# Fitting a minibinder to a phosphoribosyltransferase

Our target was a phosphoribosyltransferase from Saccharopolyspora erythraea. The site was a largely nonpolar surface of helix, strand and loop, with charged residues around it, and the binder was a helical protein of 72 residues. Every structure here was computed, and every change in binding came from a model's assessment of the predicted interface, with nothing measured.

Target sequence: MARGTWTDPVVLGVPRGGIGVAFEAARMLRAPLDVIVVRKLHVAHHPEINLGAVGEQDVRLIDDEVLWRTGVGADELADAVRDARSELARLADLYRGNRPRTDVRGRTAIVVDDGIRTGSTAHTACRVAHELGAAEVVLAVPVAPPQALERLEEVTDEQVCLATVGPAEPISRSYRCFPPVRDAEVSRLLRRAVQSPGAGGAPQSRDLR

Starting binder: MSLDEFDEFLEANKAFIIDVFIRYPDNDDDDDDDDDDDDDDEIIREGMRFIFRLLAYKLVLRFEESNGDDDN

Structure prediction before any mutation:
Amino acid sequence: MARGTWTDPVVLGVPRGGIGVAFEAARMLRAPLDVIVVRKLHVAHHPEINLGAVGEQDVRLIDDEVLWRTGVGADELADAVRDARSELARLADLYRGNRPRTDVRGRTAIVVDDGIRTGSTAHTACRVAHELGAAEVVLAVPVAPPQALERLEEVTDEQVCLATVGPAEPISRSYRCFPPVRDAEVSRLLRRAVQSPGAGGAPQSRDLR
Amino acid sequence: MSLDEFDEFLEANKAFIIDVFIRYPDNDDDDDDDDDDDDDDEIIREGMRFIFRLLAYKLVLRFEESNGDDDN
Repeated sequence: MARGTWTDPVVLGVPRGGIGVAFEAARMLRAPLDVIVVRKLHVAHHPEINLGAVGEQDVRLIDDEVLWRTGVGADELADAVRDARSELARLADLYRGNRPRTDVRGRTAIVVDDGIRTGSTAHTACRVAHELGAAEVVLAVPVAPPQALERLEEVTDEQVCLATVGPAEPISRSYRCFPPVRDAEVSRLLRRAVQSPGAGGAPQSRDLR
Repeated sequence: MSLDEFDEFLEANKAFIIDVFIRYPDNDDDDDDDDDDDDDDEIIREGMRFIFRLLAYKLVLRFEESNGDDDN
């Protein structure tokens, strides 16, 4: 099908690894850059059980089927939500400092990460972007497994990637000590994006007619 | 350059793109502070930066396509 027009796009980097690519995208698009901060909800004694997630602006995504299956009570859920919201607020303050959060309502939110393996984090981020009021959610990642992209179709309006890794292709899980993106770098890149003339605005050579 | 032409370039370089990605740490790793700066680390970081710019460029091409820019 013909692709739709992106409306006032905003680039949302998934911290921490996604902020570097998001910065490049926002700069080249001349679009605002922000982070999309999400926290998954876990039971204290079983961190492998994912109850859902929280996002900013009181967004919460609760998996009722997991609640039924695990028997997690209302008090346990409330505790998990409180703890996740506390950490989310800490990270948002750490990354943004005094900067206001970028409003995504009615806009195309371009959710960017540096890669996807299972797609669980990206899935959560895209759901949160919709709940924040984005009119359209575009997922952008350099490389992804096709199965992860299929699962993400339910929470994305469009996907952009450079390449897919098929099931038969080797995926090395033994990486040498590669430096992760640090929280200070996330903060620094967000600051740089605001300070660059034209980097935080809509593309000027474009008119929507 | 058109989006179709760029997709041809990406397909021709798919092995390089995937090789860099396979060697890059999992994007879910967010709790370690690692300040080791060996030569392999620098090469992989530069390769990932290039890959990031390729994705950024594809987003620009896609955005220009949807808004009907007449680049002729």

The binder's third helix laid F52, L55 and L59 across target residues including V21, A140, P142 and V160. Its first helix set F21 against the target's G115 and V143. Each mutant was compared with the reference, the best design up to that point.

## 1. Position 29

The first-helix swap D29→V was predicted to be harmless. Neither side chain held a steady target contact. A backbone hydrogen bond from binder I22 to target Y175 disappeared at no apparent cost, and the starting design remained the reference.

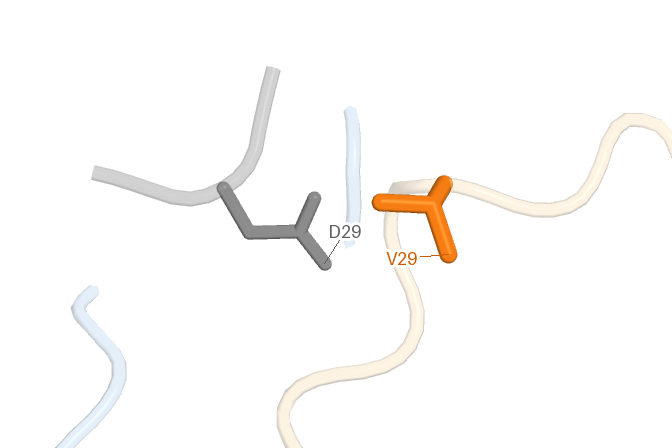
D29→V, with no target residue near enough to draw; close-ups show old side chains in gray, new ones in orange and target residues in blue. The close-ups each come from a single predicted structure, whose polar contacts are dashed; a bond that most other predictions lack is treated as absent in the text.

## 2. Positions 18, 32, 65 and 68

With I18→H, D32→N, E65→L and G68→V, computed binding held level. Isoleucine had packed against target V165, whereas histidine only grazed T164 and E169. Leucine replaced a salt bridge to target R3 with simple packing, suggesting that this charge pair was dispensable. The other new residues made no lasting contact.

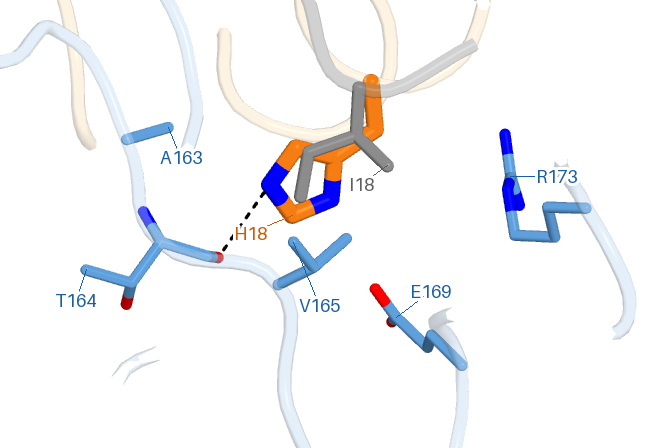
I18→H beside target T164, V165 and E169.

## 3. Positions 17, 31, 55 and 64

Combining I17→V, D31→T, L55→F and E64→N sent computed binding down. Phenylalanine kept the leucine's partners and added target V21 and C161, but binder I51 and L54 lost their packing on target P142 and L162. The larger ring may have wedged its neighbors away, although four simultaneous swaps left the cause uncertain.

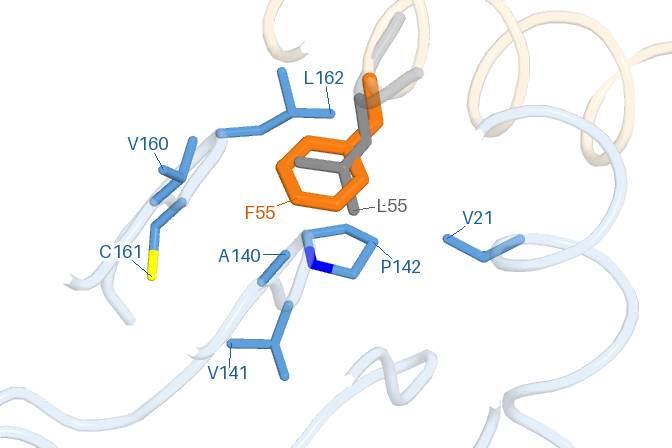
L55→F among target V21, A140, P142, V160 and L162.

## 4. Positions 18, 32, 66 and 67

The mutant carrying I18→V, D32→F, S66→N and N67→D showed no real change in computed binding. The pose shifted, and position 66 traded a hydrogen bond with target T5 for one to the backbone of G4. The shorter valine only brushed target V165, while positions 32 and 67 lost faint contacts.

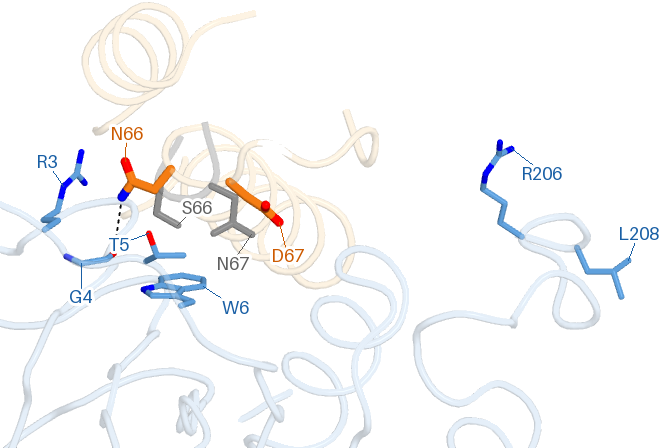
S66→N and N67→D near target R3, G4, T5 and W6.

## 5. Positions 14, 29, 31 and 62

Computed binding fell sharply with K14→P, D29→E, D31→E and R62→F. Arginine had formed a salt bridge with target E158 and a hydrogen bond to the backbone of G4. Phenylalanine still packed there but could form neither. Proline, which lacks a backbone amide hydrogen, may also have disturbed the first helix, so the blame could not be assigned.

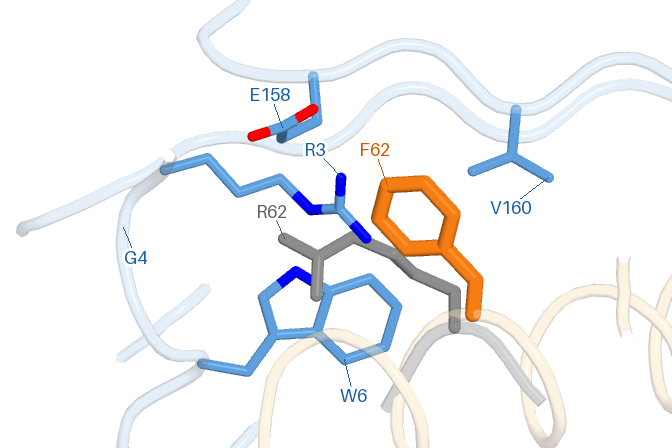
R62→F beside target R3, W6, E158 and V160.

## 6. Position 25

On its own, P25→M raised computed binding. Proline had lightly touched target Y175 and F178, and methionine, in a shifted pose, just reached R117. Such faint contacts did not explain the gain. Removing a proline may have let the first helix settle more favorably. This mutant became the reference.

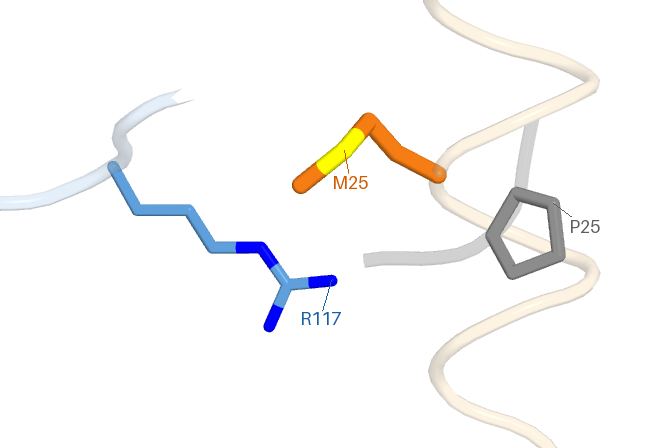
P25→M near target R117, with the old binder laid onto the new pose.

## 7. Positions 10, 53, 56 and 62

Together, L10→Y, R53→D, A56→V and R62→F were predicted to be very harmful. Position 62 again lost its polar bonds. Arginine 53 had rested on target E24, but aspartate, sharing that residue's negative charge, made no steady contact. Valine kept the alanine's partners and tyrosine added target A163, yet binder F52, L59 and V60 each lost some packing. No single culprit was isolated.

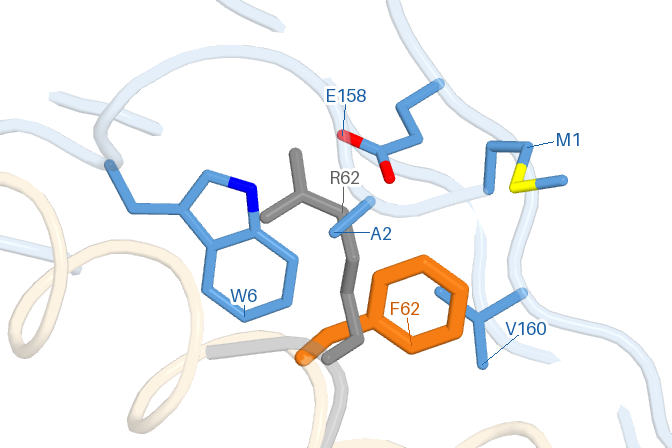
R62→F near target W6, E158 and V160, with the old binder laid onto the new pose.

## 8. Position 26

D26→E left computed binding about where it was. In the reference, the aspartate only skimmed target S172, and the longer glutamate found no steady partner. There was apparently little to lose.

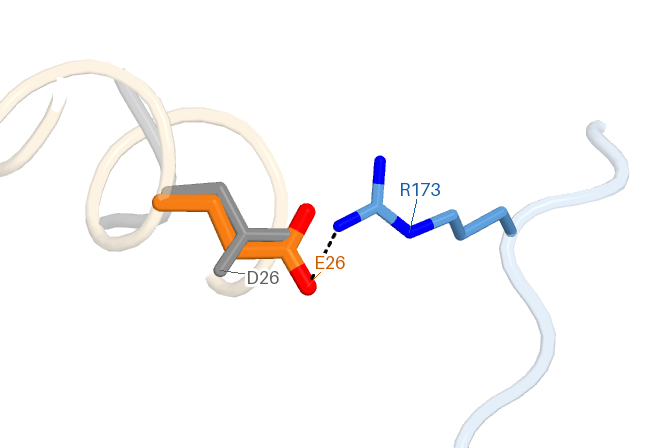
D26→E near target R173, with the old binder laid onto the new pose.

## 9. Positions 23, 50, 56 and 66

The set R23→Y, F50→Y, A56→E and S66→R lowered computed binding. Alanine had fitted against target E24, A25 and M28, whereas glutamate lost M28 and brought a negative charge beside E24. The new arginine bridged to target E158 but approached the positive R3. Neither tyrosine engaged the target. Repulsion at either charged position was a plausible cause.

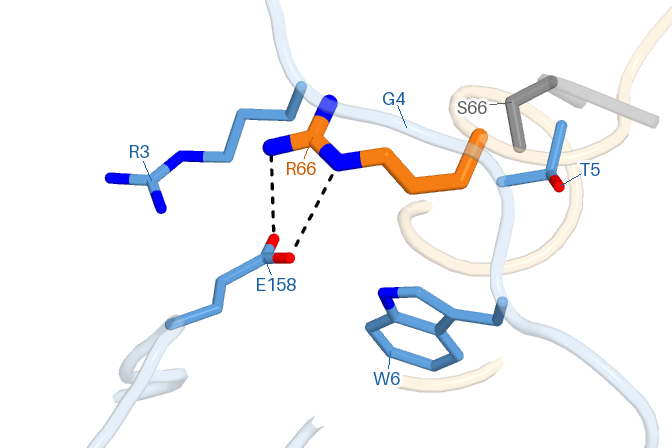
S66→R among target R3, T5, W6 and E158.

## 10. Position 30

Computed binding was essentially unmoved by D30→H. The pose shifted, but this binder loop position had no steady contact with either side chain, which probably explained its tolerance.

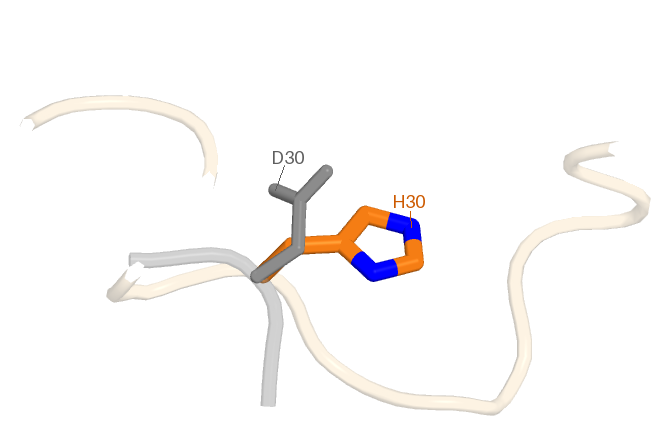
D30→H, with no target residue near enough to draw.

## 11. Positions 21, 53, 59 and 62

F21→Y, R53→G, L59→M and R62→L proved harmless as a group in the prediction. The tyrosine kept the ring's packing and added hydrogen bonds to the backbone of target I116 and V143. Glycine gave up target E24, methionine stayed on W6 and A140, and leucine packed on W6 and V160 without the arginine's polar bonds.

Gains may have offset losses. Still, binder R62 was evidently replaceable here, so losing its salt bridge seemed an incomplete explanation for the two steep drops with R62→F.

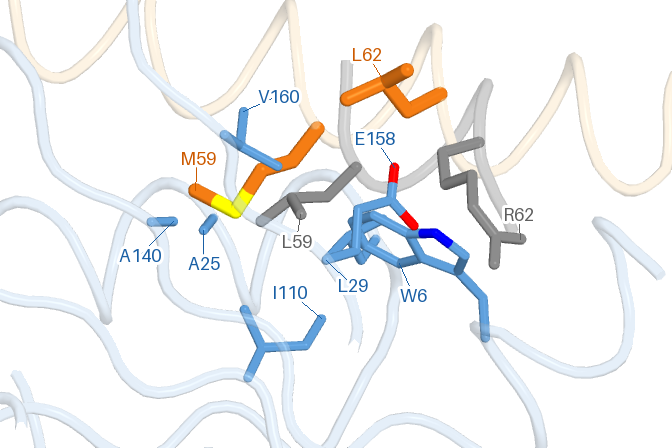
L59→M and R62→L near target W6, A25, A140 and V160.

## 12. Positions 19, 21, 28 and 63

Computed binding went up with D19→T, F21→W, D28→E and F63→Y. Tryptophan retained packing on target G115 and V143, reached I171 and hydrogen-bonded to the backbone of D114. Binder I22 also gained packing on target Y175, which the new threonine grazed. Tyrosine kept the phenylalanine's partners, and the glutamate made no steady contact.

A larger ring with a hydrogen-bond donor was the likeliest contributor, though it was never tested alone. All four swaps entered the new reference.

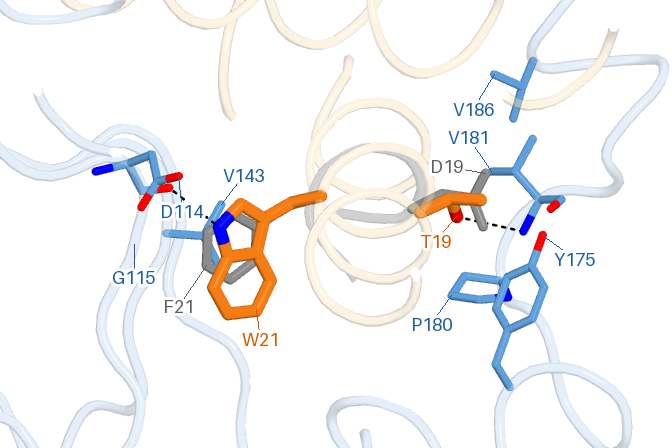
F21→W and D19→T with target D114, G115, V143 and Y175.

## 13. Position 14

K14→R made little difference to computed binding. Lysine had only brushed target A163 and T164, while arginine formed a hydrogen bond to the T164 backbone and a salt bridge with E169. These additions may merely have repaid the cost of shedding water, and the reference stood.

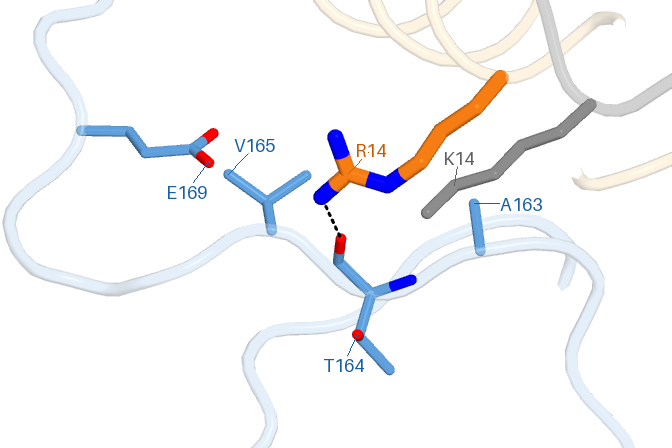
K14→R beside target A163, T164 and E169.

## 14. Position 56

By itself, A56→V was predicted to be harmless. Valine packed on target E24, A25 and M28, as alanine had, although binder R53 lost its salt bridge to E24 and binder F52 lost target G20. A slightly larger nonpolar group seemed to fit, pointing suspicion in mutant 7 toward the other swaps or their combination.

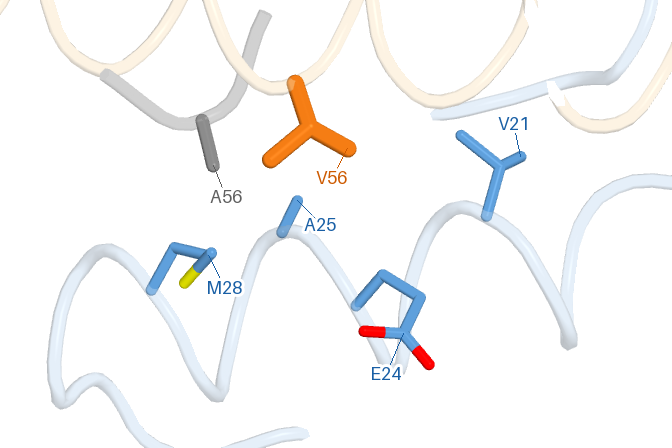
A56→V against target V21, E24, A25 and M28.

## 15. Position 18

With I18→V alone, computed binding stayed roughly the same. Packing moved from target A163 to V165, and binder I22 lost its contact with target Y175. As mutants 2 and 4 had suggested, position 18 appeared undemanding.

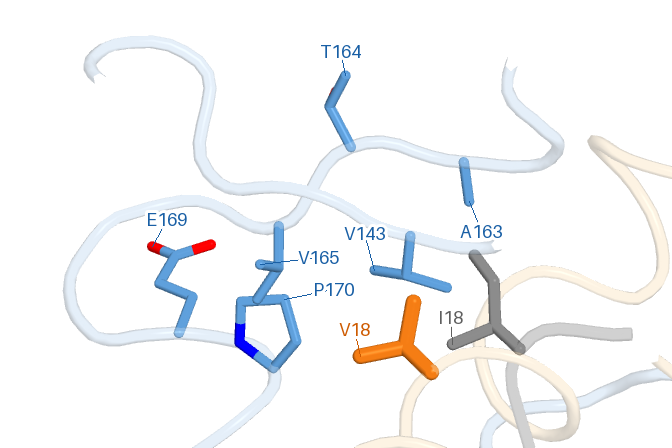
I18→V near target A163, T164 and V165.

## 16. Position 66

The prediction for S66→A was neutral. Serine had hydrogen-bonded to the backbone of target G4, while alanine barely reached G4 and T5. That bond near the binder's end apparently contributed little.

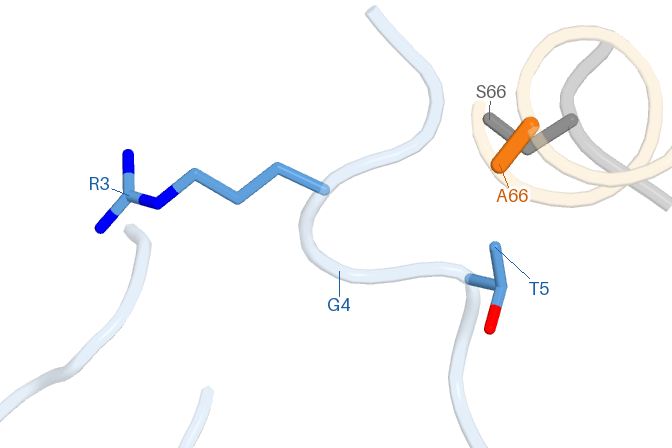
S66→A beside target R3, G4 and T5.

## What the predictions favored

The best design was mutant 12, carrying D19→T, F21→W, P25→M, D28→E and F63→Y. Its computed binding was far above that of the start, and its interface was predicted with confidence.

Final binder: MSLDEFDEFLEANKAFIITVWIRYMDNEDDDDDDDDDDDDDEIIREGMRFIFRLLAYKLVLRYEESNGDDDN

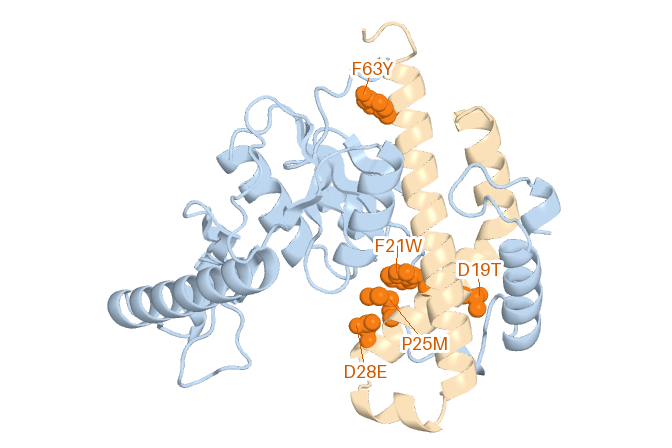
The final complex, with the target pale blue, the binder pale orange and side chains that differ from the start as orange spheres.

The predictions favored a nonpolar face on the binder's third helix. F52 covered target V21 and P142, L55 and L59 met the strand around A140, and an aromatic residue at binder position 63 lay on target W6, P9 and L29. Binder position 56 suited a small, uncharged side chain, either alanine or valine.

On the first helix, the favored design had methionine in place of proline at 25, ending up against target R117. At 21 it had a large aromatic ring able to donate a hydrogen bond to the target backbone at D114. Extra polar bonds at binder position 14 brought no predicted reward, and the one from position 66 was expendable.

The features to avoid came from combined swaps and so remained suspects: proline at binder position 14, phenylalanine at 55 or 62, acidic residues facing target E24, and an added arginine beside target R3. Overall, the predictions favored snug nonpolar packing along the third helix, supported by an aromatic anchor on the first.